Scientist: This site on a Bacteroidota arsenate reductase mixes hydrophobic side chains with glutamates, amides and strand backbone. A binder has to cover the greasy parts without leaving polar groups short of partners. Ours is a nanobody, numbered sequentially along its chain, as is the target.

The target sequence is: MMIQILHNNRCSKSRCALQYLENEHIAHQVIPYLENPLNKEELRELINKLGITPEALVRKNEAVYKEHYQDKTFSDEEWISILTENPILIERPIVIKGNKAVIGRPLETVVELLKA

The starting nanobody is: EVQLQASGGGLVQAGGSLRLSCAASRSISRSYYMGWYRQAPGKQRELVASISGGGTTNYPDSVKGRFAISRDNAENTVYLQMNSLKPEDTAVYYCNTFRLFEPAFWGQGTQVTVSS

The two are predicted to dock like this:
Amino acid sequence: MMIQILHNNRCSKSRCALQYLENEHIAHQVIPYLENPLNKEELRELINKLGITPEALVRKNEAVYKEHYQDKTFSDEEWISILTENPILIERPIVIKGNKAVIGRPLETVVELLKA
Amino acid sequence: EVQLQASGGGLVQAGGSLRLSCAASRSISRSYYMGWYRQAPGKQRELVASISGGGTTNYPDSVKGRFAISRDNAENTVYLQMNSLKPEDTAVYYCNTFRLFEPAFWGQGTQVTVSS
Repeated sequence: MMIQILHNNRCSKSRCALQYLENEHIAHQVIPYLENPLNKEELRELINKLGITPEALVRKNEAVYKEHYQDKTFSDEEWISILTENPILIERPIVIKGNKAVIGRPLETVVELLKA
Repeated sequence: EVQLQASGGGLVQAGGSLRLSCAASRSISRSYYMGWYRQAPGKQRELVASISGGGTTNYPDSVKGRFAISRDNAENTVYLQMNSLKPEDTAVYYCNTFRLFEPAFWGQGTQVTVSS
């Protein structure tokens, strides 16, 4: 019913997902998570809705990952702390529908979520 | 439970301006977003503007540059300044407040009518 999108305006995939929602006239709420970061409890709930590990949410091409976290092993709770402290590491866009969420890469994942 | 009171609608000529306000019945924490939406007859409700507790704003392309949302946390009030109004902006305007993963609280609507 209610749709929320974690959005980064500097990211083309994130803009693509947002434009899809707008073009289809799908009511949604935009979450600018870089400027207003998720706390740990919110991130845990997001990961649960995604159905993935915290590590799977990590953008490994970011400088902060390569400088500080590459080639190291962390527990799920440690990854949650890292992602909370470094929101740029969170993969985007993320579209949330009720108890489910998807990473909108490719856009078809968003289309399939919205059909379910 | 939060009650929201929207006001400021009315009739205005194209090119004119209106300022909407929406007062919350109690303090809204910084974890809550506030937003303005509109619904024209026969159309779905669409986002017009949102603002985070920290002041981060978001607008769809249809109103960007013409509309400005602001929030006064001390007065628990959100405002929508609407400039360069067009007949296409005619709708019932609703305010809401929400946080990630939770259903929004909605105010009653206020009618905005823009004559050509």

Where does it sit?

Colleague: Every structure and binding outcome here comes from computation, with nothing measured. In the nanobody's CDR3 loop, F98 lies against target Q29 and I31, and L100 against I31, L38 and E42. F101 nestles among target E42, E45, L46, K49 and I96, its backbone hydrogen-bonding to Q4. From CDR1 and CDR2, Y33 and S52 meet target N36, and T56 meets E35.

Scientist: What do F98I and F101Y do together in CDR3?

Colleague: That mutant performs about level with the start in silico, so neither edit is kept. I98 retains target Q29 but loses I31. Y101 keeps the phenylalanine's neighbors and adds hydrogen bonds to the backbone of target E42 and L46, and the pose shifts. A gain and a loss may cancel, or both may be minor.

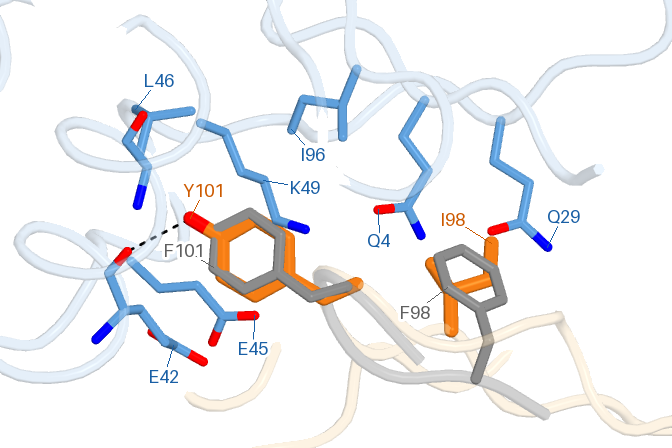
F98I and F101Y near target Q29, E42, L46 and K49, with old side chains gray, new ones orange and target residues blue. Dashes in these pictures mark polar contacts in a single prediction; the text follows the consensus of the predictions, so the two can differ.

Scientist: And A104P, further along CDR3?

Colleague: It outperforms the start by a wide margin in silico and becomes the running best. The alanine only grazes target Q29, whereas the proline rests against M2. In the nanobody framework, W106 also gains contact with M2, and Y37 hydrogen-bonds to the backbone of target H28. Proline restricts its own backbone, so it may hold the loop in a shape that lets the framework settle in.

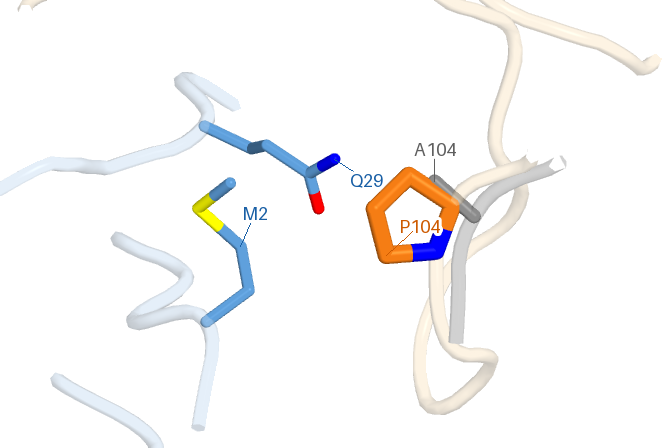
A104P with target M2 and Q29.

Scientist: What about E102S in the same loop?

Colleague: It underperforms the running best in silico, so E102 stays. The glutamate just brushes target Q4, and the serine brushes Q4 and Q29. Such faint contacts don't explain the drop.

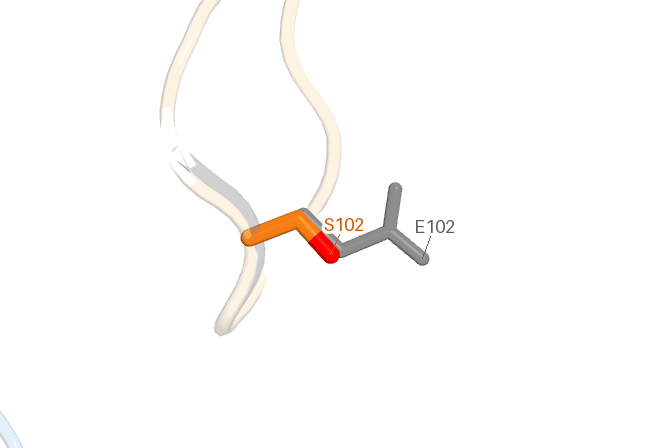
E102S, with no target residue near enough to draw.

Scientist: How does the neighboring edit, P103E, fare?

Colleague: This mutant outperforms the running best in silico and replaces it, carrying A104P along. Proline at 103 has no lasting target contact. Glutamate lies against target M1 and hydrogen-bonds to the backbone of M2. Unlike proline, it offers a backbone NH and a polar side chain, which plausibly suits the exposed beginning of the target chain.

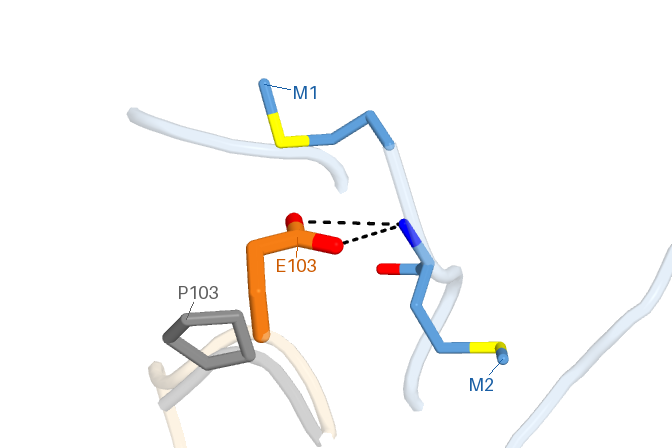
P103E with target M1 and M2.

Scientist: Suppose we combine L100Y and E103Q in CDR3.

Colleague: The pair underperforms badly in silico and is dropped. Y100 keeps the leucine's partners, reaches target L6 and hydrogen-bonds to the N36 backbone. Q103 keeps target M1 and the M2 backbone bond, and lies against M2 as well. Added contacts therefore don't explain the outcome. Ring bulk or the lost charge could be responsible, but the edits aren't separated.

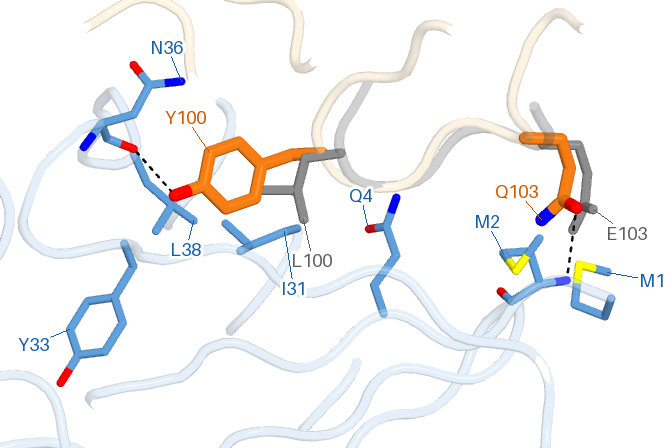
L100Y and E103Q with target M1, M2, I31, N36 and L38.

Scientist: What does E102S do now that glutamate sits at 103?

Colleague: Again it underperforms the running best in silico, and E102 remains. Either side chain only skims target Q4 and Q29. The glutamate might influence loop shape or overall charge, but the contacts offer no reason.

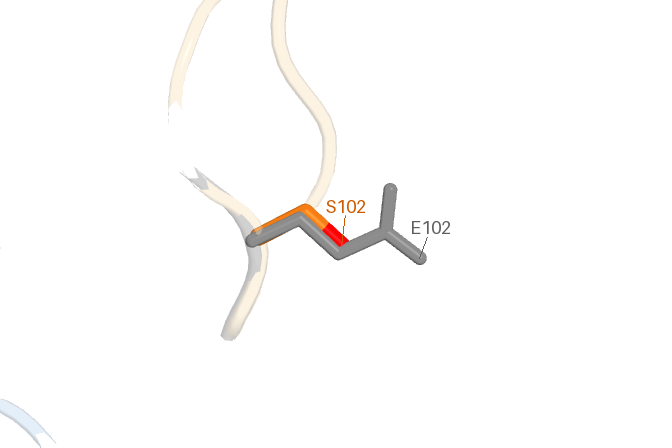
E102S, shown without target residues because none is close enough.

Scientist: And two leucines in CDR3, R99L and P104L?

Colleague: In silico, that mutant heavily underperforms the running best, and both edits are discarded. Position 99 keeps its backbone bond to target Q4, but L104 loses the proline's hold on M2. The pose moves: nanobody Y33 leaves target I31 and P32, and Y37 loses its bond to H28, while nanobody R30 finds a salt bridge with E42. This fits a shaping role for the proline, though R99L may contribute.

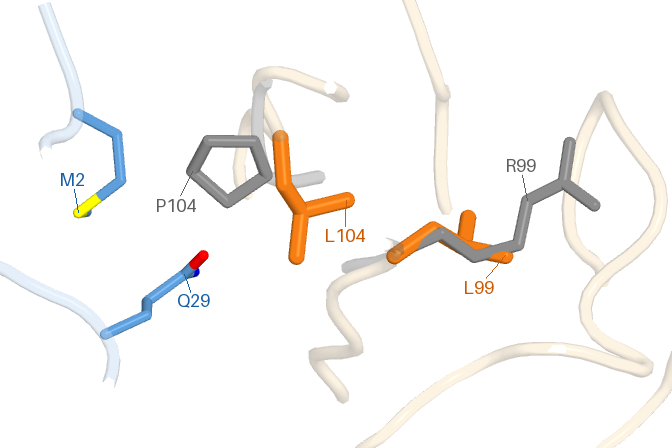
R99L and P104L with target M2 and Q29.

Scientist: What happens with S50R in CDR2 and F98H in CDR3?

Colleague: Together they underperform by a large margin in silico, so the running best stands. S50 lightly touches target V30, while R50 finds no stable partner. H98 trades the phenylalanine's packing against target Q29 for a hydrogen bond. The nanobody shifts, again gaining the R30 salt bridge, but its Y33, Y37 and T56 lose contacts with target I31, H28 and P32, respectively. Either the bulky arginine or the more polar ring could be unseating it.

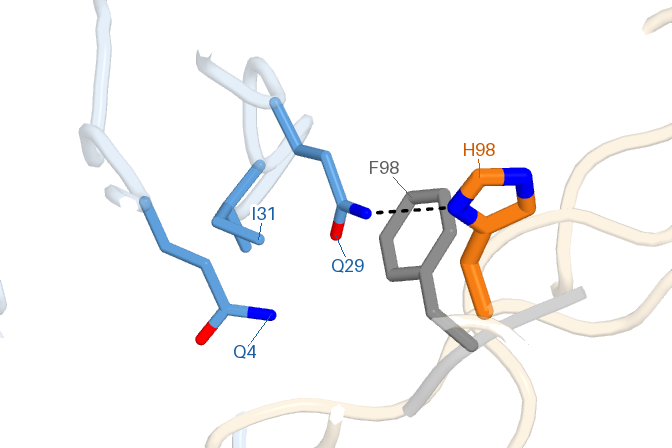
F98H with target Q4, Q29 and I31.

Scientist: How about S52L in CDR2 with F101S in CDR3?

Colleague: This mutant underperforms severely in silico and is set aside. No reliable binding pose emerges, so its contacts can't be described. In the running best, S52 hydrogen-bonds to target N36, and F101 lies against L46, I96 and the side chains of E42, E45 and K49. Serine is too small to fill the ring's place, which is a plausible cause, although it isn't isolated.

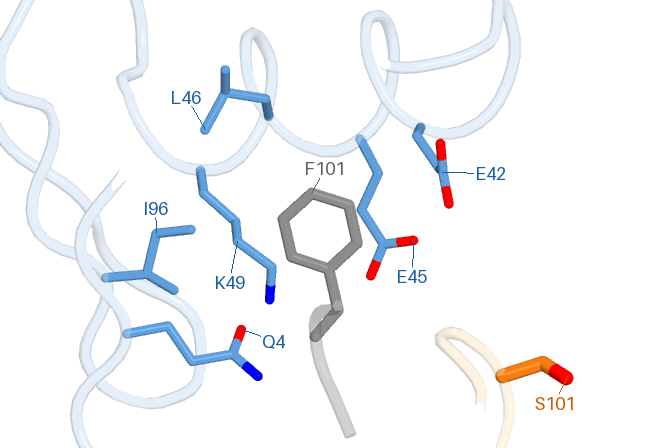
F101S laid onto the earlier design's pose, with target Q4, E42, E45, L46, K49 and I96.

Scientist: And S52L paired with F98Y?

Colleague: It underperforms in silico too, though less drastically, and neither edit is retained. L52 exchanges the hydrogen bond to target N36 for contact with P32, which nanobody T56 then loses. Y98 lies against target Q29 and I31 and bonds to the V30 backbone. Leucine may be crowding its neighbor. A pose survives with L52 here, which points toward F101S as the previous mutant's larger problem.

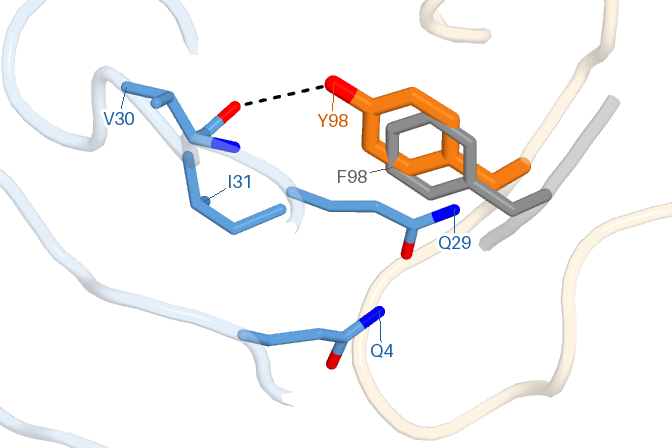
F98Y with target Q29, V30 and I31.

Scientist: What does L100R do alone in CDR3?

Colleague: Arginine underperforms leucine in silico, so L100 stays. It keeps target I31 and L38, forms a salt bridge with E42 and hydrogen-bonds to the backbone of N36 and P37. Nearby, the backbone bond to target Q4 passes from nanobody R99 to E102. The new polar bonds may not repay the cost of drawing a charge out of water into a partly hydrophobic spot.

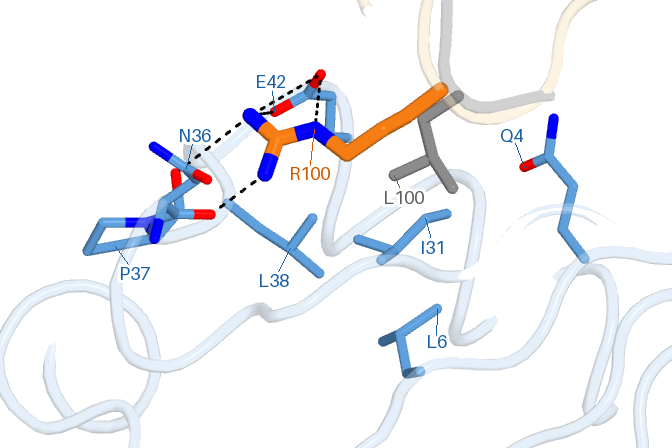
L100R with target I31, N36, P37, L38 and E42.

Scientist: And L100I?

Colleague: It matches the running best in silico, more or less, and isn't adopted. Isoleucine preserves the contacts with target I31, L38 and E42 and adds I96. Similar size and hydrophobicity seem to matter more here than where the side chain branches.

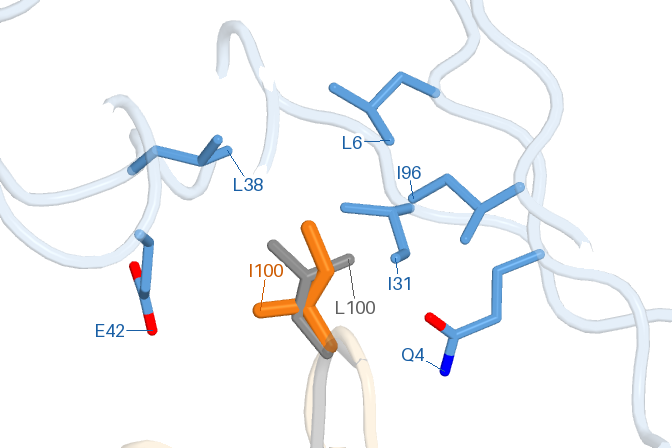
L100I with target I31, L38, E42 and I96.

Scientist: What comes of S52A and N58Y, both in CDR2?

Colleague: The combination outperforms the running best in silico, and both edits carry forward. A52 gives up the hydrogen bond to target N36 but still rests against it. N58 contacts target V30, while Y58 spans V30 and L18. Covering more hydrophobic surface with a ring is a reasonable explanation, but neither edit appears alone, so the credit is shared.

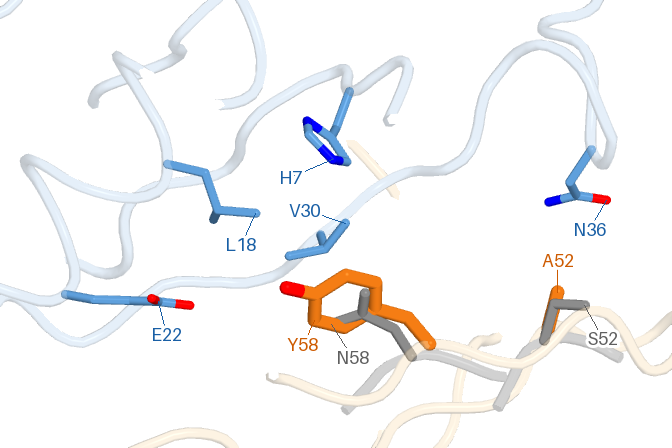
S52A and N58Y with target L18, V30 and N36.

Scientist: Staying in CDR2, what about T56R?

Colleague: The mutant underperforms the new running best in silico, and threonine is kept. Both residues lie against target P32 and E35, and arginine adds a salt bridge to E35. No lost contact explains the decline. Perhaps the bridge gains too little in competition with water to pay for immobilizing a long side chain.

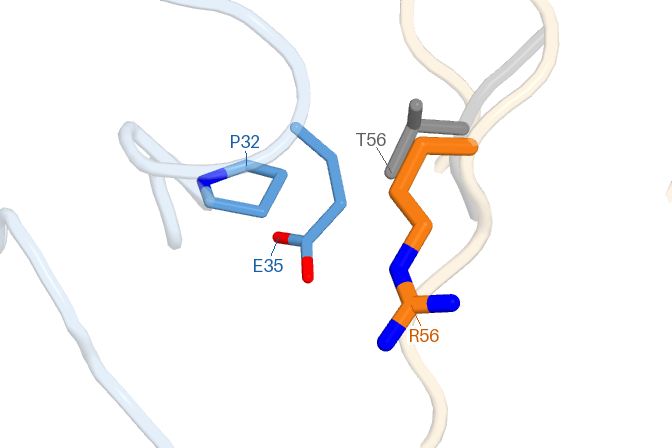
T56R with target P32 and E35.

Scientist: Back in CDR3, how does L100Q compare?

Colleague: In silico it underperforms, leaving the running best unchanged. Glutamine keeps target I31 but loses L38 and E42, and nanobody Y33 and F98 both slip off I31. An amide seems a poor substitute for leucine in this hydrophobic cluster, consistent with the arginine and isoleucine results.

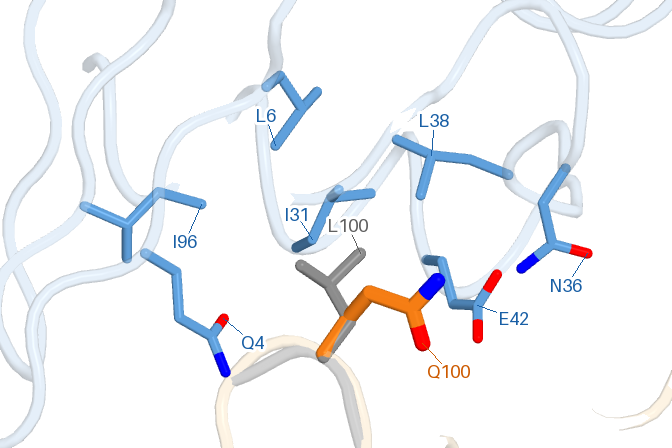
L100Q with target I31, L38 and E42.

Scientist: What about I28L in CDR1?

Colleague: It performs much like the running best in silico and isn't carried forward. Neither isomer makes sustained contact with the target, so the interface probably has little reason to distinguish them.

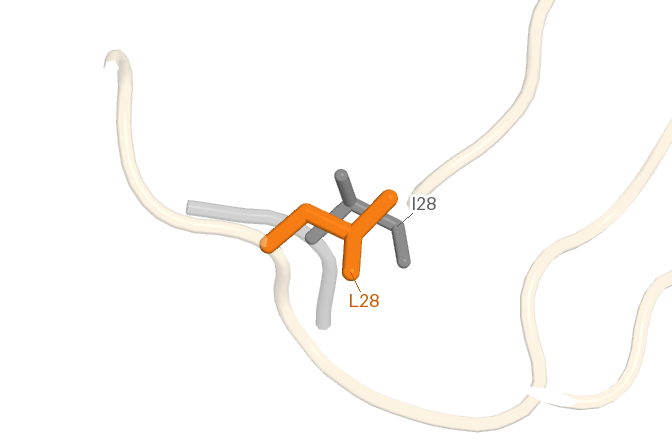
I28L, with no target residue within drawing range.

Scientist: And R30S, also in CDR1?

Colleague: That is essentially a tie in silico, so R30 remains. Neither residue engages the target steadily in this pose. The arginine's salt bridge with target E42 belongs to the shifted mutants and appears unnecessary here.

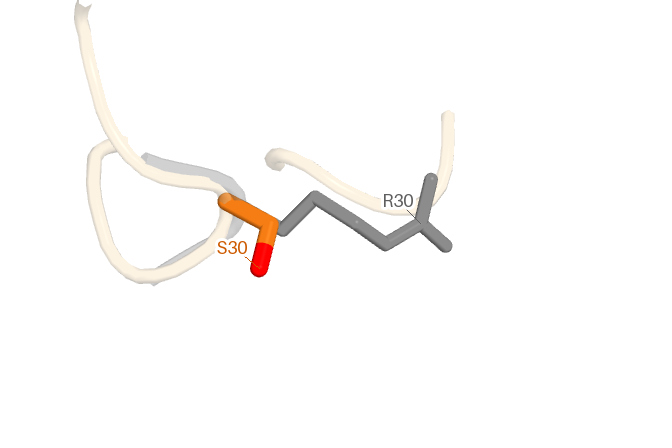
R30S, with no target residue close enough to show.

Scientist: What if S29D in CDR1 accompanies E102S in CDR3?

Colleague: The pair runs about even with the running best in silico, and neither is kept. Nanobody position 29 stays clear of the target with either residue. S102 forms a backbone bond to target Q4, which glutamate only grazes. E102S alone underperforms in the earlier designs, so the aspartate may make up for the lost charge, or the CDR2 edits may alter its effect.

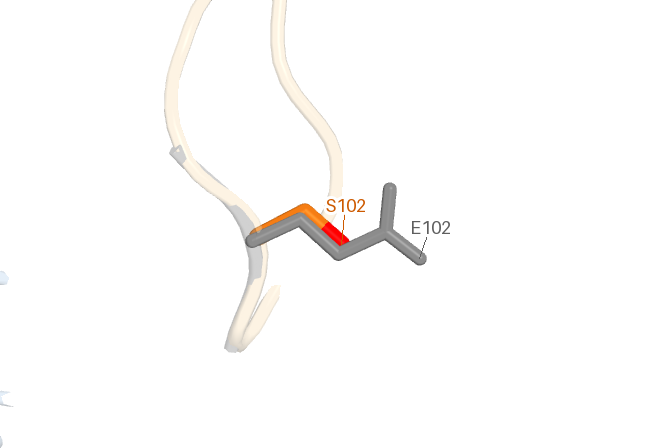
E102S, with no target residue lying near enough to include.

Scientist: How does G54R in CDR2 fare?

Colleague: It neither outperforms nor underperforms appreciably in silico, and glycine stays. G54 has no persistent target contact, and arginine merely brushes target N36. There seems to be room for a side chain but little for it to grip.

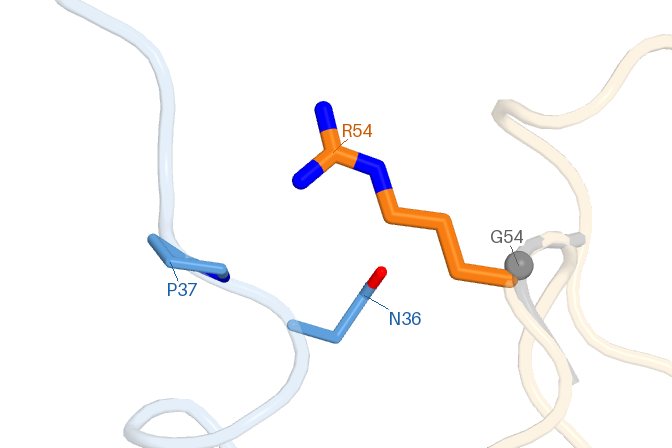
G54R with target N36 and P37.

Scientist: Which design comes out best overall?

Colleague: The one carrying S52A, N58Y, P103E and A104P. It far outperforms the start in silico, with a confidently predicted interface.

Its sequence is: EVQLQASGGGLVQAGGSLRLSCAASRSISRSYYMGWYRQAPGKQRELVASIAGGGTTYYPDSVKGRFAISRDNAENTVYLQMNSLKPEDTAVYYCNTFRLFEEPFWGQGTQVTVSS

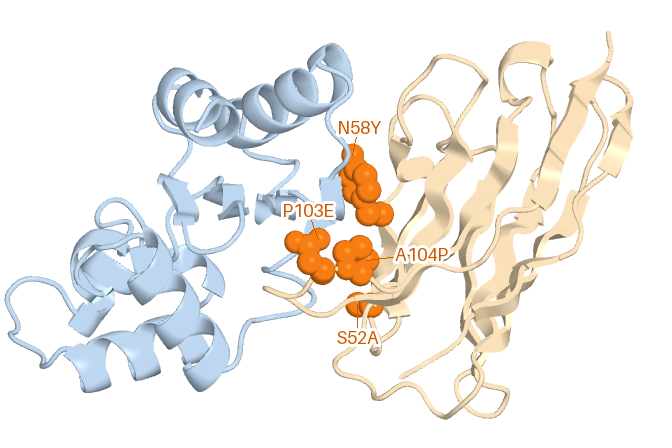
The final complex, with the target pale blue, the nanobody pale orange and side chains that differ from the start as orange spheres.

Scientist: So what does this target want from a binder?

Colleague: The predictions favor a hydrophobic center in CDR3: phenylalanine at 98 against target Q29 and I31, leucine or isoleucine at 100 against I31 and L38, and an aromatic ring at 101 by L46 and I96. Backbone bonds from nanobody 99 and 101 to target Q4 accompany that center. They favor glutamate at 103 and proline at 104 beside target M1 and M2, supported by framework Y37 and W106, with glutamate the safer choice at 102. Nanobody Y33 covers target I31 and P32 and bonds to N36. In CDR2, they favor threonine at 56, and alanine at 52 together with a tyrosine at 58 that reaches target L18 and V30.

They argue against polar or charged side chains at 100, and against arginine at 56 despite its salt bridge. Less certainly, since these edits come in pairs, they discourage bulk at 50, 52 or 100, shrinking 101 and replacing P104. Extra hydrogen bonds and salt bridges don't reliably improve predicted binding here, so the predictions favor keeping the hydrophobic fit intact and extending it at the edges.